# Mutations in a minibinder against a universal stress protein

The target was a universal stress protein.

Target sequence: MSYHHILVPVDGSPTSLIAVNHATAIAKAFGSKVTLVYALTIDPFISVEFIDSTELAQDYFNKARASIQSILDQAKEQFSQHGISVETKIVEGQTIHTEIIKAANELKADLLVIGSHGRKGFKKFFLGSVTQALLGEIHLPVLVVTE

Starting binder sequence: SAYDVDYLFTAKNSEQLALALRDAKIIAEEAGVTVTLPTVEEIKARPPGTFEWPSQKGPNGEIATFDIEVDENFSDDGDDGRVYIYMNISDDDN

In silico complex, binder last:
């Protein structure tokens, strides 16, 4: 038994949906729990204090969170069809890869599955800055997938 | 639609490398290709750099190809070096 908890970053792109498909196959093979995580970037010029003090700022973040939750719910549907237990998580921070690593550690994930943006072949891939930063810092196995 | 999928598995030590090799086999099997891969010890015996493992074909024409890259500083004692397994799975039409 190798993977008990798989973490899948999701942003609604076709690339992230490819990662969800492949994570489903792995979760099915190992009986793994899956957490889908969306990393929401906090603009450093919109402080929490300013956000909390205005009704318009709160409405903006509520709509953003609702949209993100819809993305997570759509991705989650693929796992429900296969009878796999799935959780969803929104993380917030200024540095996306740091928040993903923090979530992986807190959840005790033992595999990260990520979609790639780019050309085929990983020496030939244009890995995004988030994926490159993750690979430089993360201590658990990573599976990168692209079509 | 037709498929042509690239996979990158990463491993920072022998335990993770064993997992990556097993995962590659499972994914290839799900795609219709039963593959053999080098053992952890065979990979660790290689000099640093990239080597190709022979491609393997499934009964329905699926092809699995492998490139394995061993970092110069890969070791069970360190955190800096990795082994990377690049797998492509495609059908004959691609």
């Amino acid at each position: 038994m190798s993977y008990h908890h798989i973490l899948v970053p999701v942003d609604g792109s076709p690339t992230s949906l490819i990662a969800v498909n492949h994570a489903t196959a792995i979760a099915k093979a190992f009986g793994s729990k899956v957490t889908l995580v969306y990393a929401l970037t906090i603009d450093p010029f919109i402080s929490v204090e300013f956000i909390d003090s205005t009704e318009l700022a709160q409405d903006y973040f509520n709509k953003a969170r609702a949209s993100i939750q819809s993305i997570l719910d759509q991705a989650k549907e693929q796992f429900s069809q296969h009878g796999i237990s799935v959780e969803t998580k929104i993380v917030e921070g200024q540095t996306i890869h740091t928040e993903i690593i923090k979530a992986a550690n807190e959840l005790k994930a033992d595999l990260l599955v990520i979609g790639s943006h780019g050309r085929k072949g990983f020496k030939k891939f244009f890995l995004g800055s988030v994926t490159q930063a993750l690979l430089g810092e993360i201590h658990l196995p990573v599976l990168v997938v692209t079509e | 639609s037709a498929y042509d999928v690239d996979y990158l598995f990463t491993a920072k030590n022998s335990e993770q490398l064993a997992l990556a090799l097993r995962d590659a086999k499972i994914i290839a099997e799900e795609a219709g290709v039963t593959v053999t891969l080098p053992t952890v010890e065979e990979i660790k015996a290689r000099p640093p750099g990239t080597f190709e493992w022979p491609s393997q074909k499934g009964p329905n024409g699926e092809i699995a190809t492998f490139d394995i890259e061993v970092d110069e500083n890969f070791s069970d004692d360190g955190d800096d070096g990795r082994v990377y397994i690049y797998m492509n799975i495609s059908d004959d039409d691609n």

All structures and binding effects were evaluated in silico, so they are predictions rather than measurements.

## Q16E and I26Q

The model suggested that Q16E and I26Q together severely hindered recognition of the target. In the baseline, initially the starting binder, both residues lay in the first helix. Q16 hydrogen-bonded to the backbone of target H139 and rested on target P141, while binder I26 packed against target F30. The candidate could not be placed reliably on the target. Adding a charge beside a backbone and making a hydrophobic contact polar could each have been costly.

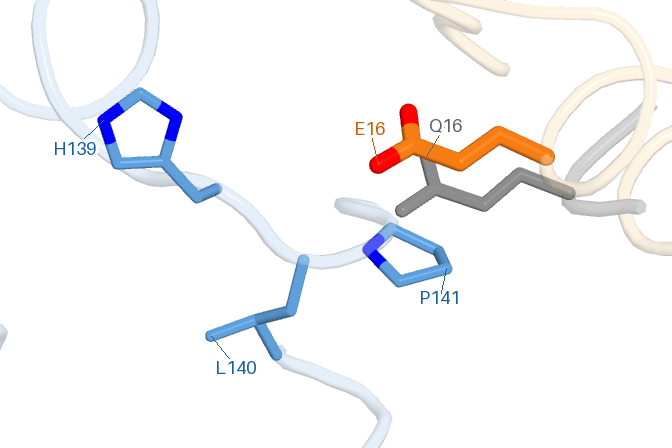
Binder mutation Q16E near target H139, L140 and P141, with the old side chain in gray, the new one in orange and target residues in blue. In every panel, a dashed line is a polar contact in that particular model; the description keeps to bonds found in a majority of the models.

## Q16A and R22E

The Q16A/R22E candidate was expected to bind far less tightly than the baseline. Binder R22, also in the first helix, had hydrogen-bonded to target S2 and lain against target F30. No dependable complex emerged. Alanine removed the amide at position 16, and glutamate shortened position 22 and reversed its charge, but the two effects could not be separated.

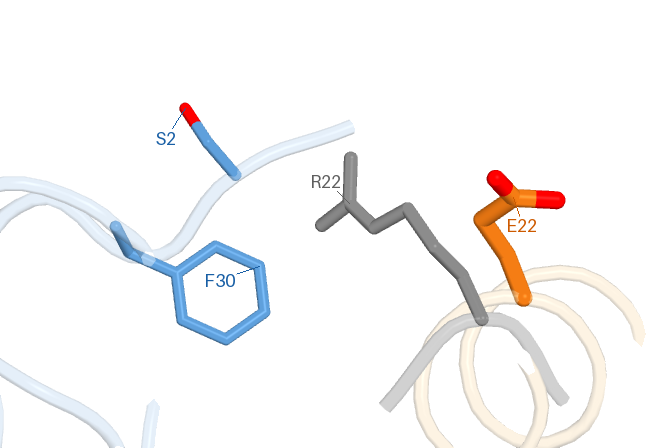
Binder mutation R22E with target S2 and F30.

## Y7F and L19A

The binder carrying Y7F and L19A greatly underperformed the baseline in predicted binding. Y7, on the binder's first strand, had hydrogen-bonded to target H22 and packed against target H22, L143 and V145. Binder L19, in the first helix, had contacted target Y3. The candidate's position on the target was uncertain. Loss of the tyrosine hydroxyl, loss of leucine's bulk, or both may have been responsible.

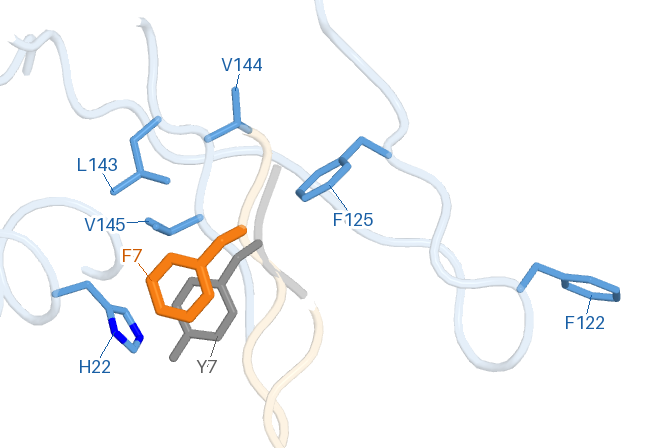
Binder mutation Y7F among target H22, F122, F125, L143, V144 and V145.

## Y7A

Once Y7A was made, the modelled binder gripped the target much more loosely than the baseline did, and no trustworthy binding mode remained. This single mutation isolated the binder's tyrosine. Its ring had covered hydrophobic side chains on the target strand while its hydroxyl could reach target H22, so it probably served as an anchor that a methyl group could not replace.

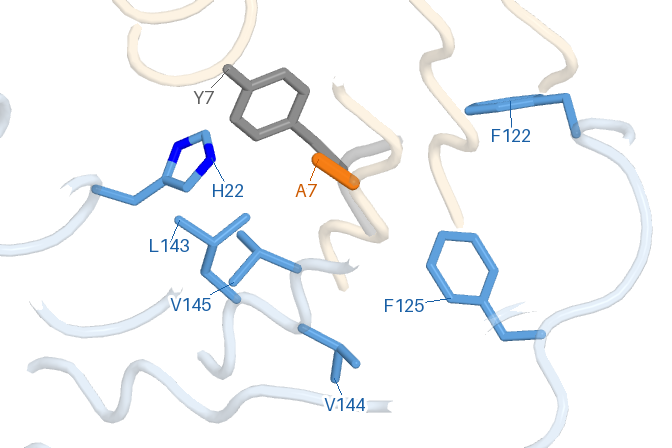
Binder mutation Y7A with target H22, F122, F125, L143, V144 and V145.

## V5I and D67E

In the presence of V5I and D67E, predicted binding appeared enhanced. On the binder's first strand, V5 had packed against target E147, whereas the larger I5 only grazed target H22, V145 and T146. Binder position 67, on the fourth strand, made no persistent target contact as either aspartate or glutamate. These contacts did not explain the gain, and neither mutation could be credited alone. Both entered the baseline.

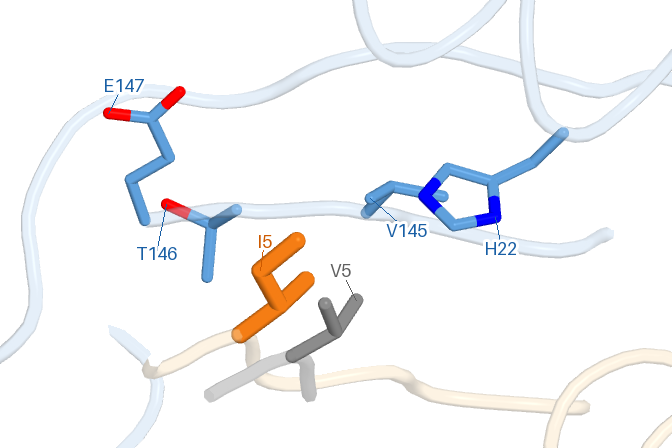
Binder mutation V5I near target H22, V145, T146 and E147.

## E15V

Against the updated baseline, the E15V candidate lost on predicted affinity. Binder position 15, in the first helix, packed against target M1 both before and after, so the contacts offered no explanation. Valine's short, branched side chain is generally unfavorable in helices, which may have contributed. The baseline was kept.

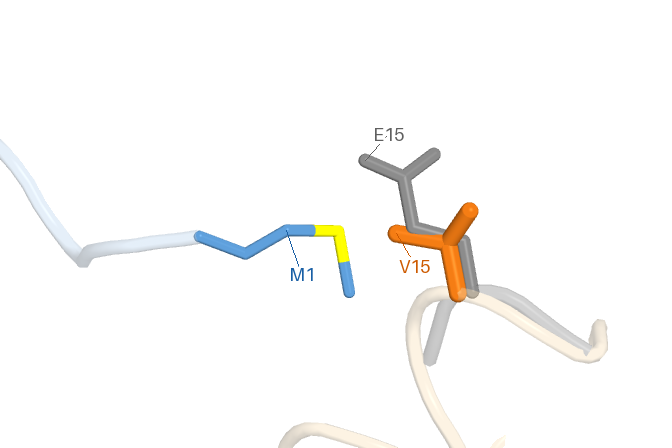
Binder mutation E15V beside target M1.

## E30M and R82L

The model indicated that E30M with R82L strongly impaired target recognition. In the binder's first helix, M30 packed against target A25, which E30 had only brushed. On its fifth strand, however, R82 had hydrogen-bonded to the backbone of target L135 and I138, and L82 kept just a marginal contact with L135. Arginine suits exposed backbone carbonyls, to which a leucine side chain cannot donate hydrogen bonds. That loss plausibly outweighed the new packing, although neither mutation was tested alone.

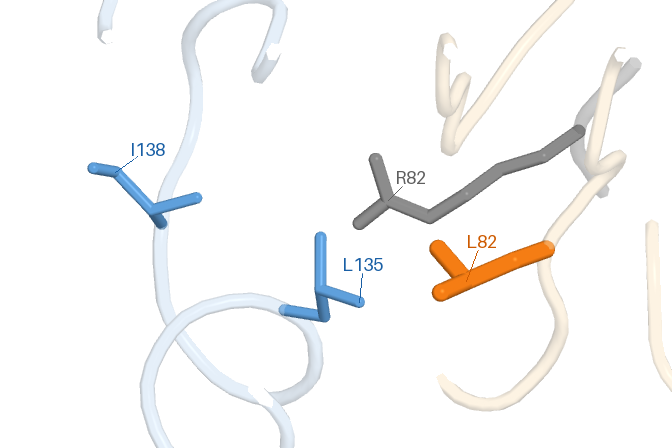
Binder mutation R82L with target L135 and I138.

## E15K and N88Y

The E15K/N88Y candidate was predicted to bind much less tightly than the baseline. Binder E15 had packed against target M1, but K15 found no lasting partner. On the binder's fifth strand, N88 had lightly touched target R119, and the bulkier Y88 instead skimmed target K123 and K124. Such minor contact changes did not account for so large a decline.

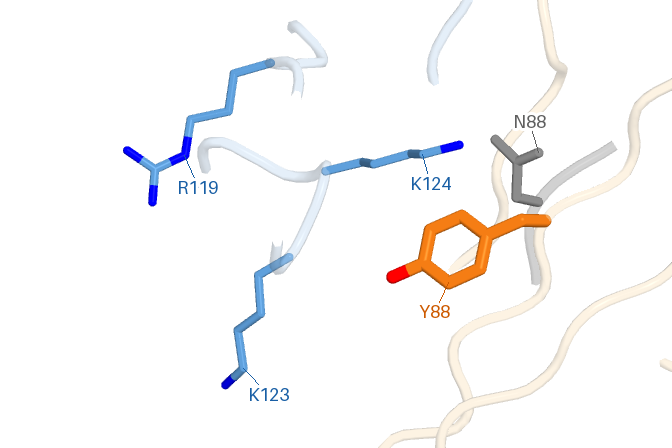
Binder mutation N88Y near target R119, K123 and K124.

## L19E and R22K

Carrying L19E and R22K, the binder fell far short of the baseline in modelled binding. Binder L19 had packed against target M1 and Y3, whereas E19 retained only M1. Binder R22 had hydrogen-bonded to the M1 backbone and lain against target F30, but K22 made only glancing contact with M1. Binder Y7 also lost its hydrogen bond to target H22. A carboxylate likely suited this largely nonpolar patch poorly, and lysine lacked arginine's flat guanidinium group, so either could have loosened the helix's fit.

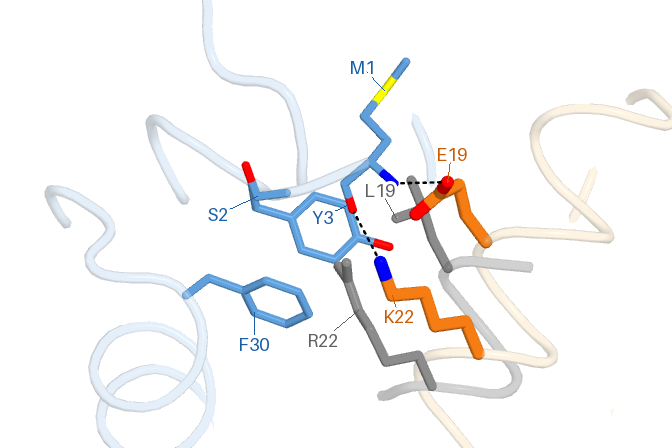
Binder mutations R22K and L19E with target M1, S2, Y3 and F30.

## Y7I and Q16Y

With Y7I and Q16Y in place, the binder's predicted grip was far looser than the baseline's. No reliable arrangement of the complex was obtained. Isoleucine kept binder position 7 hydrophobic but offered neither a ring nor a hydrogen bond to target H22. Tyrosine at binder position 16 may also have been too bulky beside target H139 and P141.

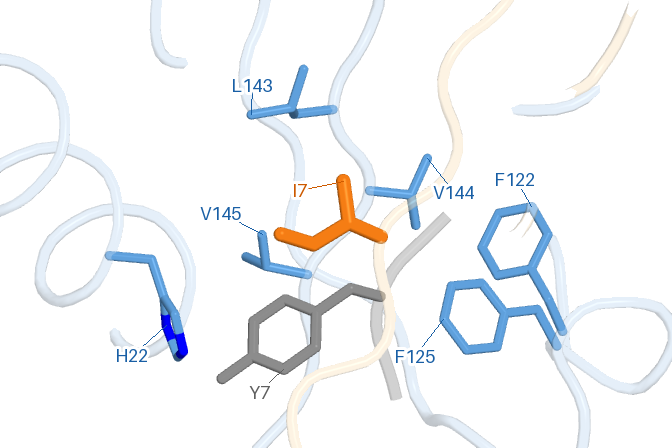
Binder mutation Y7I among target H22, F122, F125, L143, V144 and V145.

## D4N and Y7L

In the presence of D4N and Y7L, computed binding appeared sharply diminished. In this baseline, D4 on the binder's first strand formed a salt bridge with target R119, which neutral asparagine could not reproduce. The candidate's placement was again unresolved. Although D4N confounded the comparison, the result was consistent with binder position 7 needing more than hydrophobic bulk.

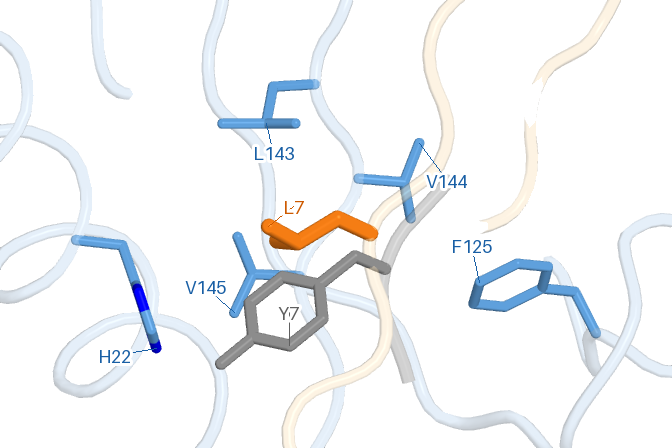
Binder mutation Y7L with target H22, F125, L143, V144 and V145.

## D6E and T10D

Against the baseline, the D6E/T10D candidate lost heavily on predicted affinity. Both positions, on the binder's first strand, kept their backbone pairing, with target T146 and V142 respectively. However, E6 lost the salt bridge and packing that D6 had made with target R119, while still touching target F125 and now packing on T146. D10 lost threonine's additional hydrogen bond to the V142 backbone and placed a charge against hydrophobic target L135. Binder R22 gained packing with target M1. Strand pairing thus seemed insufficient without suitable side chains.

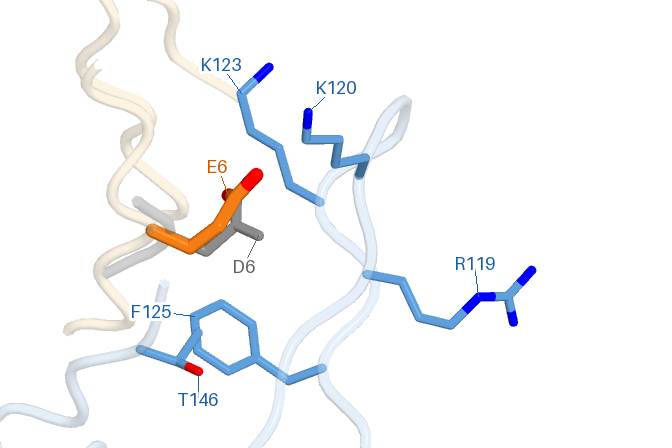
Binder mutation D6E near target R119, K120, K123, F125 and T146.

## E15K

The model suggested that E15K alone enhanced recognition of the target. Binder K15 packed against target M1, as E15 had. Elsewhere along the helix, binder L19 gained contact with target F30 and binder I26 with target A29, so lysine may have let the helix settle more closely. The earlier decline with E15K/N88Y therefore pointed to N88Y, alone or in combination. E15K was carried into the baseline.

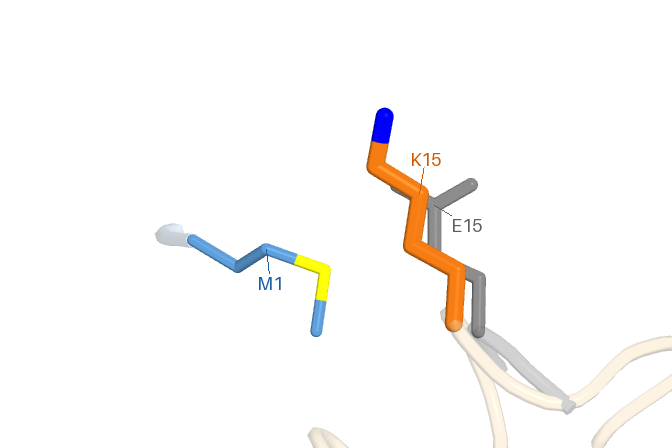
Binder mutation E15K beside target M1.

## Q16A and R22E on the updated baseline

Retested on the updated baseline, the Q16A/R22E candidate was expected to bind far less tightly. Binder Q16 had still engaged target H139 and P141, and binder R22 the backbone of target M1 and the ring of F30. As before, the candidate had no credible docked position, so the intervening mutations had not compensated for this pair.

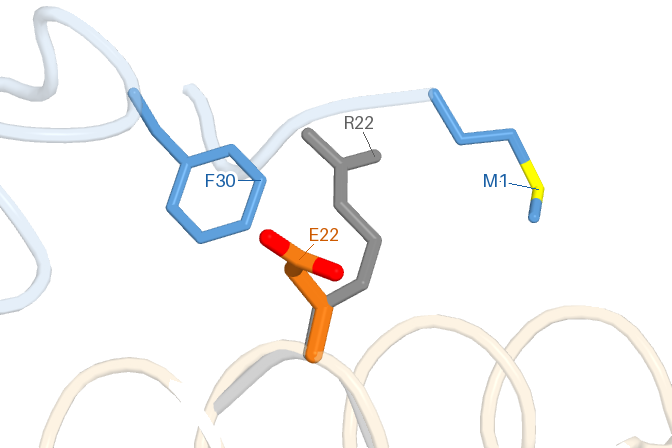
Binder mutation R22E with target M1 and F30, shown with the candidate laid onto the earlier design's pose.

## K12L and D23T

The binder carrying K12L and D23T outperformed the baseline in predicted binding. In a binder loop, K12 had hydrogen-bonded to and packed against target H139. L12 gave up that bond but packed against both H139 and target L140. In the first helix, T23 retained the contact of D23 with target I26 but lost its hydrogen bond and packing with target Y3.

Binder L19 gained contact with target S2. Meanwhile, binder Q16 lost its hydrogen bond to the target H139 backbone, and binder I27 and E30 no longer packed against target L143 and A25, respectively. Replacing charged side chains next to hydrophobic target residues may have outweighed these losses, though the individual contributions were unknown. Both mutations were retained.

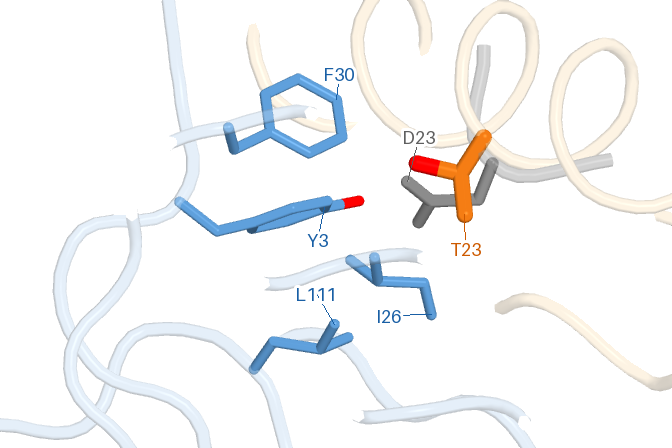
Binder mutation D23T among target Y3, I26, F30 and L111.

## Resulting design

The best design combined V5I, K12L, E15K, D23T and D67E. Its predicted binding was far better than that of the starting binder, and its interface was modelled with confidence.

Final binder sequence: SAYDIDYLFTALNSKQLALALRTAKIIAEEAGVTVTLPTVEEIKARPPGTFEWPSQKGPNGEIATFEIEVDENFSDDGDDGRVYIYMNISDDDN

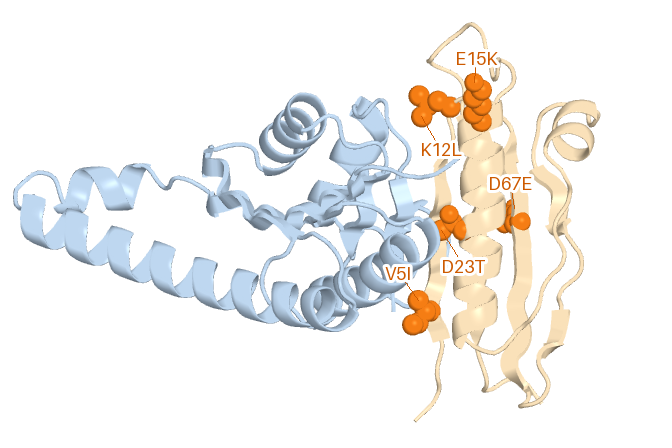
The final complex, with the target in pale blue, the binder in pale orange and side chains that differ from the start as orange spheres.

## What the predictions favored

The predictions favored a binder strand paired with target V142, V144 and T146 through the backbones of binder T10, L8 and D6. Tyrosine at binder position 7, bonded to target H22 and covering L143 and V145, was the best-supported side-chain requirement. Around it, the favored binder kept an acidic D4 near the target's basic R119 and K120, a short acid at position 6, hydrophobic L8 and F9, and a hydroxyl at position 10.

Along the binder helix, the model favored nonpolar L19 and I26 with arginine at position 22 against target F30, glutamine at 16 against target P141, lysine at 15 beside target M1, and threonine at 23 against target I26. Binder L12 covered target H139 and L140, R82 bonded to the target I138 backbone, and Y86 packed against target F122.

The predictions argued against replacing binder Y7, placing valine at 15 or tyrosine at 88, introducing acids at 10, 16, 19 or 22, or removing R82. Apart from Y7A and E15V, these cautions rested on paired mutations and were less certain for any single position.